# Designing a minibinder against a DUF4286 family protein from a Chloroflexota bacterium

Target sequence: MADYILLIQMDIPTELENDFNRLYESEHIPNLLQVDGVHSCTRYRLESSSDDGMARYAAIYEVDAPGIHQTDKWQRQADIECDWMTKIRPNTYNRTFTSFRKI

Starting binder: QEQEIAQAEAAIAELIQQIAVIENVIAREEEQLQELQQAQQSGNASAAEIAEVARSIRRPRRQLRRTRRQLRRALRRLLYYLLR

Predicted starting complex, target first:
């Protein structure tokens, strides 16, 4: 059972939203699930927030360590050449990375 | 340490890229607003359409300010590591 979540949030221009959602699921998440210590990823679209600058998309990974996204293995998997990497990632913005420890 | 400098440099590069994307989003919406204002002069767009686009620009402008602040902080952190 993972002791942490990694919350990754970002925005994407409207014209790319359909491809963003599709490629996140079909390419990006499968690549990241190959990283030892990454157990699952569930994605969400913003419903409401008291912060009007909050990113519209969230991915919550269940992970073994708070800095797993900074490891070489994660970076290699995140950077695999694919449509996500070439068509989507360069157009993402408002990106944040937040780790929470299970209490 | 050299790992900390490399991480700060990577963060700066990513923030610069994000700023460029946000600036492009804003530029596109500003062009749309200008086109709607010109169309309104010909009776081909409504004040409501113009107001909707004007409202939609507020969010990316706020995001640009936030991302620029993050860049300034990242630059300050890099300077700290270089002078340490």

All structures and effects described here come from computation, not from experiment.

## Pro60 to Leu

What does leucine do in place of this proline in the binder's second helix?

Result: The design ranks about the same as the starting binder, which remains the reference. Pro60 has no lasting contact, whereas leucine rests against the target's Tyr93. The binder's Val25 loses its own contact with that ring, which may offset the gain.

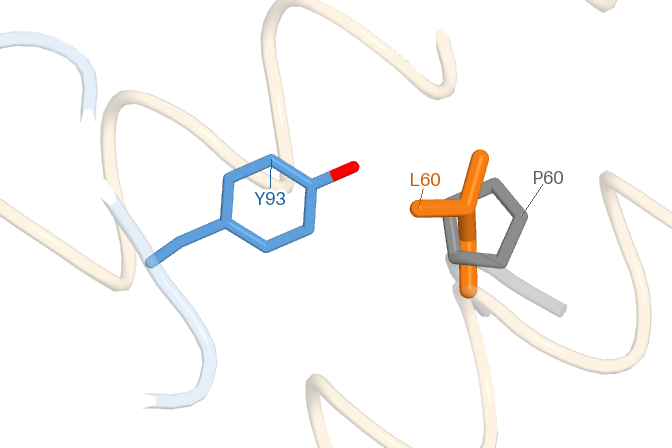
Pro60 to Leu beside Tyr93, with the old side chain gray, the new one orange and target residues blue. Dashes in these pictures mark polar contacts in a single prediction; only those that persist from model to model count as bonds in the text.

## Glu9 to Arg

Does reversing a charge early in the binder's first helix matter?

Result: Predicted binding is essentially unchanged, and the reference stays. Neither side chain holds a contact with the target, so the charge probably has little to act on.

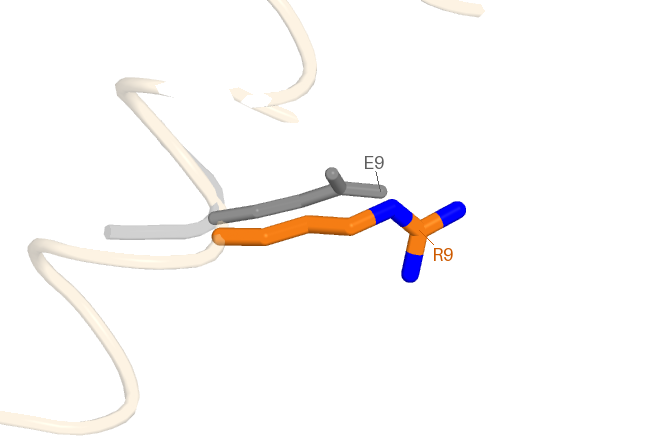
Glu9 to Arg, with no target residue near enough to draw.

## Ile22 to Met and Arg59 to Tyr

What follows from a replacement in each binder helix?

Result: The pair is predicted to weaken binding and is dropped. In the reference, Ile22 leans on the target's Tyr93, while Arg59 forms a salt bridge with its Asp11 and a hydrogen bond to its Met54 backbone. Tyrosine cannot form that bridge, but the new complex is too uncertain to blame either replacement.

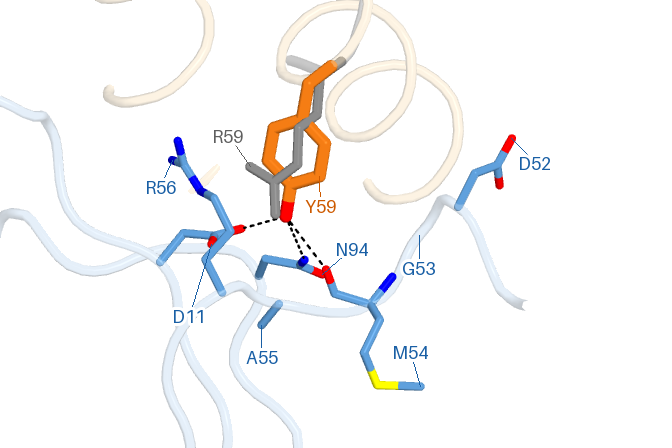
Arg59 to Tyr near the target's Asp11, Asp52, Met54 and Arg56.

## Ile22 to Tyr

How does an aromatic ring fare at binder position 22?

Result: This design ranks far worse, so Ile22 stays. No reliable arrangement of the complex emerges. Isoleucine's compact, branched shape may fit against the target's Tyr93 in a way a ring cannot.

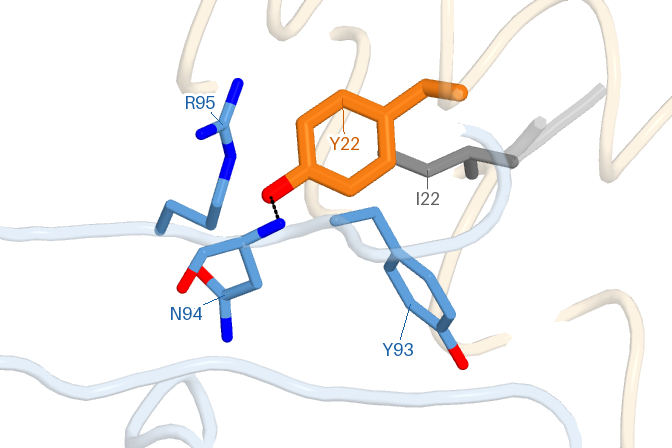
Ile22 to Tyr beside the target's Tyr93, Asn94 and Arg95.

## Gln18 to Asn

What happens when this first-helix amide is shortened by one carbon?

Result: The binder is predicted to bind far worse, and Gln18 is kept. Glutamine lies against the target's Tyr93 and Arg95 and hydrogen-bonds to the backbone of its Asn94 and Arg95. Asparagine may fall short of that backbone, though its placement is uncertain.

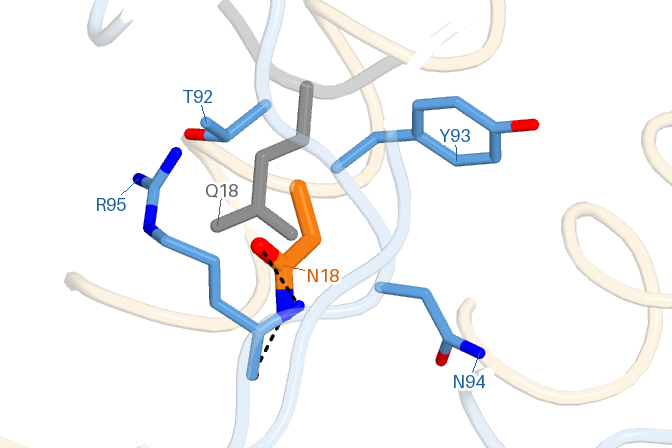
Gln18 to Asn beside target residues Thr92 to Arg95.

## Val21 to Ile and Gln63 to Glu

What do an extra carbon and a new negative charge do together?

Result: The design ranks far worse and is set aside. The binder's Val21 nestles among the target's Pro13, Asn91 and Tyr93, and its Gln63 hydrogen-bonds to the target's Asp11. Isoleucine could crowd its site, or glutamate could repel Asp11. With no dependable model of the complex, both remain guesses.

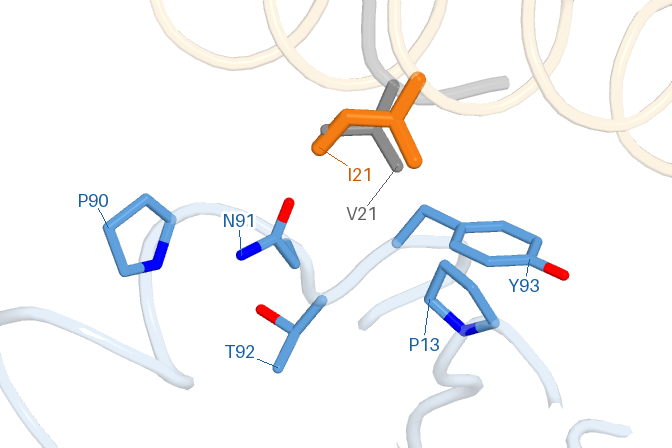
Val21 to Ile among the target's Pro13, Asn91 and Tyr93.

## Ile22 to Leu and Arg28 to Met

How do these two first-helix replacements compare with the reference?

Result: Predicted binding weakens, so neither is kept. Leucine reshapes the side chain that meets the target's Tyr93, and methionine cannot make Arg28's salt bridge with the target's Glu15. The binder's position becomes unclear, and the two effects cannot be separated.

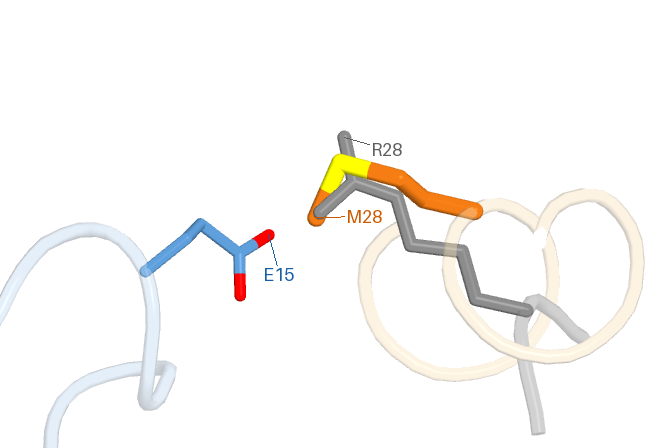
Arg28 to Met near the target's Glu15.

## Arg28 to Asn and Arg62 to Trp

What if two binder arginines become neutral?

Result: The ranking hardly moves, and the reference stands. Salt bridges to the target's Glu15 and Asp52 disappear. Asn28 finds no steady partner, while Trp62 settles against the target's Gly53. Either those bridges contribute little or the tryptophan compensates.

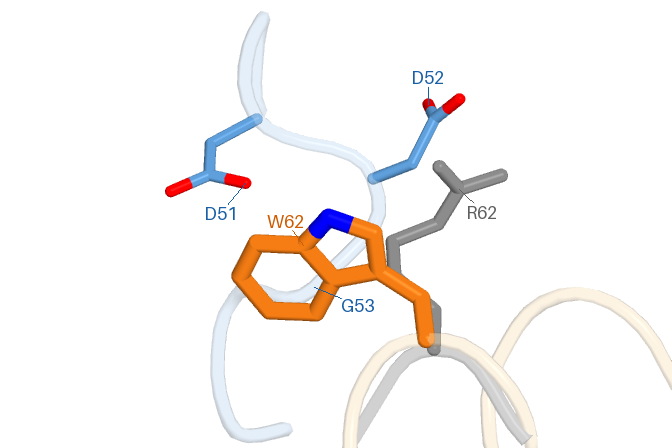
Arg62 to Trp beside the target's Asp51, Asp52 and Gly53.

## Val21 to Phe and Gln63 to Tyr

What does adding a ring to each binder helix do?

Result: This design ranks about level with the reference and is not adopted. Phe21 keeps valine's contacts with the target's Asn91 and Tyr93 but loses Pro13. Tyr63 trades the hydrogen bond to the target's Asp11 for contact with Tyr93. The binder shifts, and its Gln18 loses its hydrogen bond to the Asn94 backbone, so gains and losses may cancel.

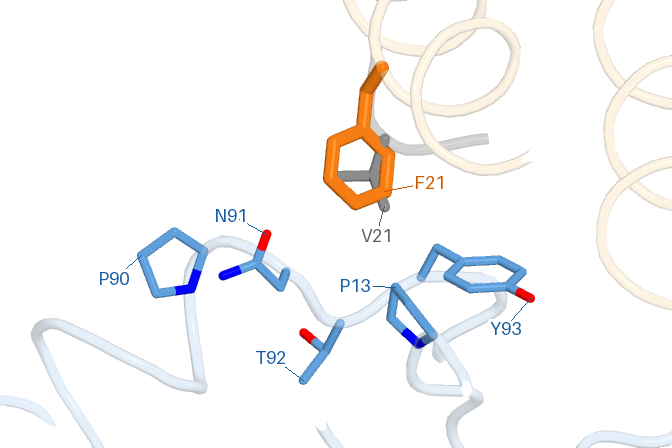
Val21 to Phe near the target's Pro13, Asn91 and Tyr93.

## Gln17 to Glu

What happens when this first-helix amide becomes an acid?

Result: The replacement is predicted to weaken binding, and Gln17 remains. Glutamine touches the target's Pro90 and hydrogen-bonds to its backbone. The new complex is poorly defined, but glutamate's inability to donate that bond may matter.

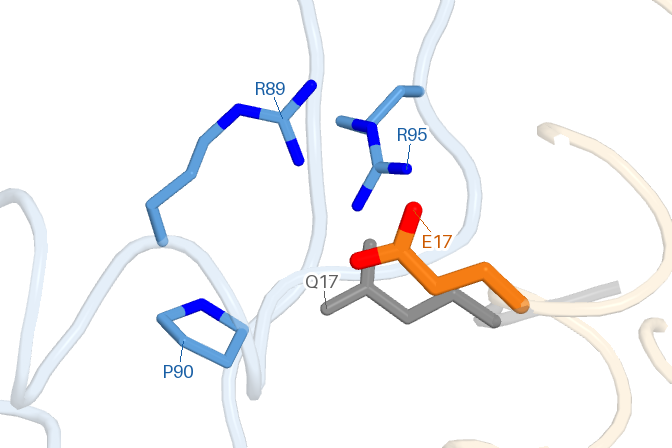
Gln17 to Glu near the target's Arg89, Pro90 and Arg95.

## Val21 to Phe

How does this phenylalanine behave on its own?

Result: Alone, it ranks far worse and is discarded. No trustworthy complex is found, perhaps because the ring is too bulky for valine's place by the target's Pro13, Asn91 and Tyr93. The binder's Tyr63 apparently made up for it earlier, possibly through the shift in position.

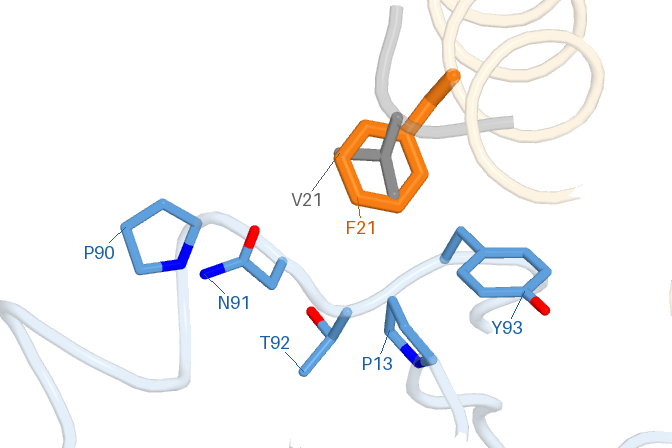
Val21 to Phe beside the target's Pro13 and Pro90 to Tyr93.

## Ala10 to Arg

What does a long, positive side chain do at this first-helix position?

Result: The design is predicted to bind better and becomes the reference. Alanine makes no steady contact, but arginine reaches the target's Gln75 and forms a salt bridge with its Asp79. These additions seem to outweigh the like charge of the target's nearby Arg89.

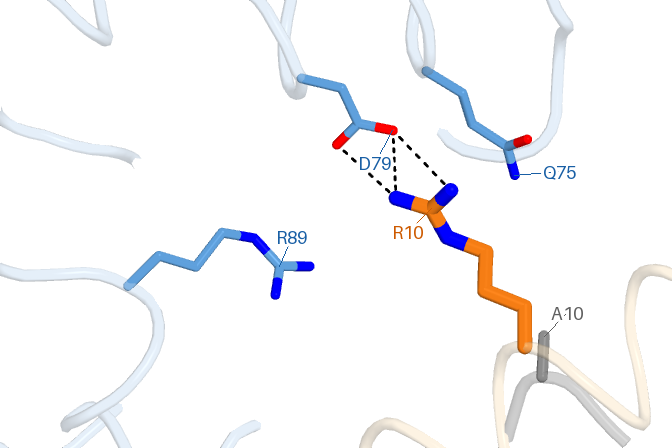
Ala10 to Arg near the target's Gln75, Asp79 and Arg89.

## Gln63 to Ile

How does a nonpolar residue compare with this second-helix amide?

Result: Isoleucine ranks far better and joins Arg10 in the new reference. It gives up the hydrogen bond to the target's Asp11, keeps the contact with Asn94 and adds one with Tyr93. Covering that aromatic ring is probably worth more than the polar bond.

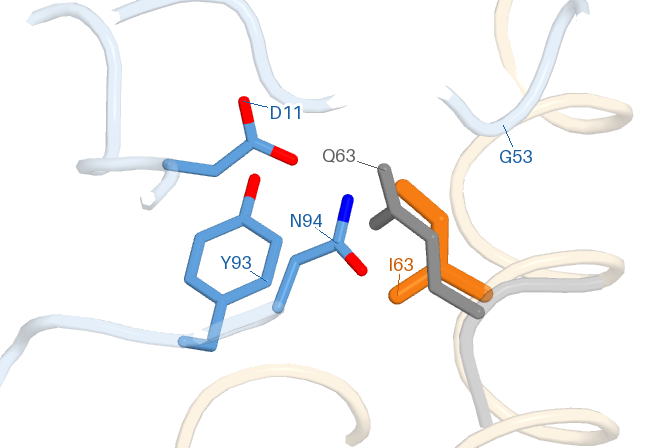
Gln63 to Ile among the target's Asp11, Gly53, Tyr93 and Asn94.

## Ser56 to Glu

Does a negative charge here in the second helix make a difference?

Result: The design ranks much the same, so the reference keeps Ser56. Neither residue engages the target steadily, which likely explains the indifference.

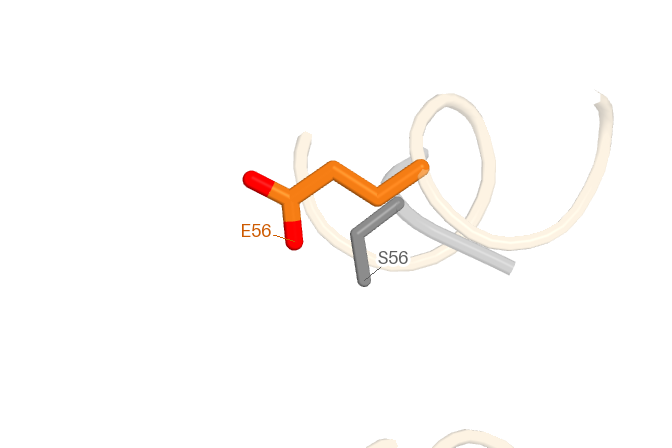
Ser56 to Glu, with no target residue within drawing range.

## Gln18 to Leu

What does a nonpolar side chain do at binder position 18?

Result: Leucine is predicted to weaken binding greatly and is not kept. It still touches the target's Tyr93 but loses Arg95 and the backbone hydrogen bonds. The binder's Glu14 also loses a salt bridge with the target's Arg89. Nonpolar contact alone seems a poor substitute for the amide.

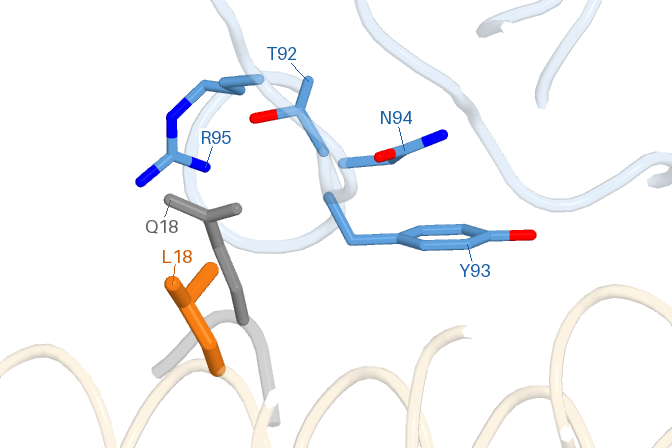
Gln18 to Leu beside the target's Tyr93, Asn94 and Arg95.

## Val25 to Leu and Pro60 to Leu

What comes of placing a leucine in each binder helix?

Result: The pair ranks better, and both enter the reference. Leu25 keeps valine's contact with the target's Tyr93 and also reaches its Pro13, which the binder's Val21 now leaves. Leu60 adds contact with Tyr93 where proline had none. Leu60 alone was neutral in the starting binder, but the background has changed, so neither leucine can take sole credit.

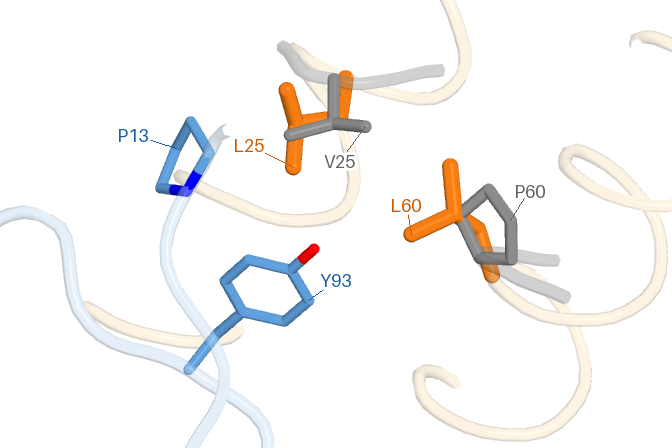
Val25 to Leu and Pro60 to Leu around the target's Pro13 and Tyr93.

## Gln18 to Arg

How does a longer, charged residue fare at binder position 18?

Result: The design is predicted to bind far worse, leaving Gln18 in place. Arginine retains contact with the target's Tyr93 and Arg95, but loses the backbone hydrogen bonds and brings positive charge near its Arg89 and Arg95. The binder's Glu14 also stops pairing with Arg95. Together with asparagine and leucine, this suggests that both glutamine's length and its neutral amide matter.

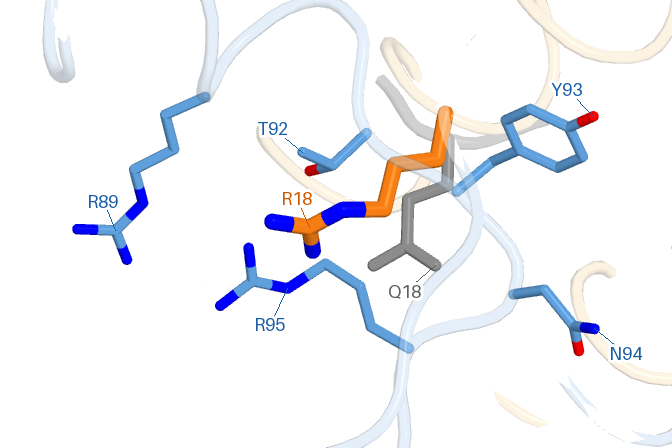
Gln18 to Arg near the target's Arg89, Tyr93, Asn94 and Arg95.

## Gln17 to Tyr and Leu60 to Val

What if one binder side chain grows while another shrinks?

Result: The combination ranks worse, and the reference is retained. Tyr17 loses glutamine's contact with the target's Pro90, Val60 no longer reaches its Tyr93, and the binder's Leu25 slips off Pro13. Any of these losses could contribute.

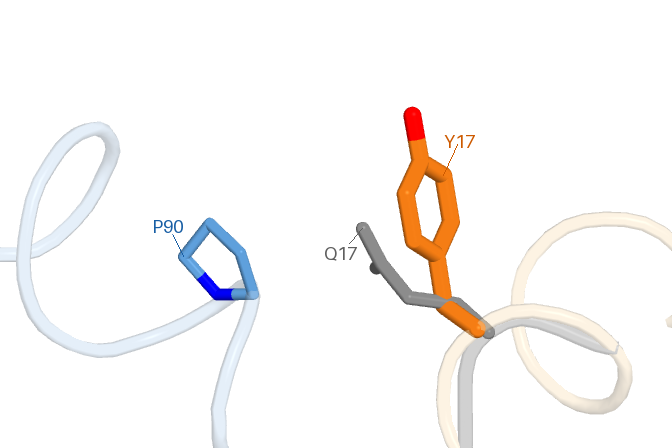
Gln17 to Tyr beside the target's Pro90.

## The final design

The best design carries Ala10 to Arg, Val25 to Leu, Pro60 to Leu and Gln63 to Ile. It ranks far better than the starting binder, and its interface is modelled with confidence.

Final sequence: QEQEIAQAERAIAELIQQIAVIENLIAREEEQLQELQQAQQSGNASAAEIAEVARSIRRLRRILRRTRRQLRRALRRLLYYLLR

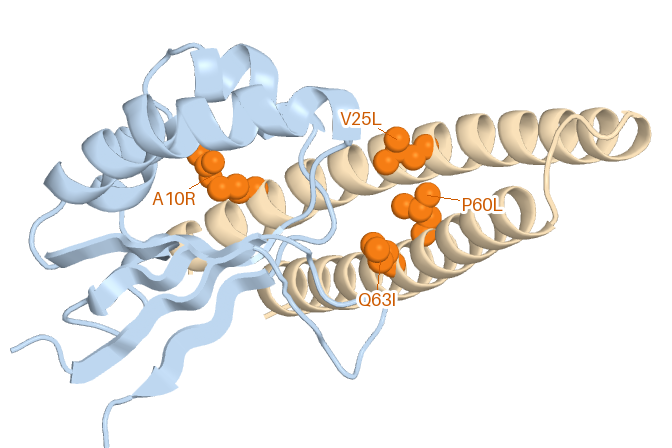
The final complex, with the target pale blue, the binder pale orange and the changed side chains as orange spheres.

## What this target wants from a binder

The predictions favor aliphatic side chains gathered around the target's Tyr93: Val21, Ile22 and Leu25 from the binder's first helix, and Leu60 and Ile63 from its second. Ile63 gives the largest single gain. Beside this patch, they favor glutamine at binder position 18, bonded to the backbone of the target's Asn94 and Arg95, and at position 17, against its Pro90.

Complementary charges surround the patch. The binder's Arg10 pairs with the target's Asp79, Glu14 with Arg89 and Arg95, Arg28 with Glu15, Arg59 with Asp11, and Arg62 and Arg66 with the loop carrying Asp51 and Asp52. Of these, only Arg10 shows its benefit in isolation, and Arg28 and Arg62 can be replaced together with little predicted change.

The predictions argue against replacing the binder's Gln18, putting an acid at position 17, or introducing a lone aromatic ring at 21 or 22. Charge changes at positions 9 and 56, which lack steady target contacts, offer no predicted gain.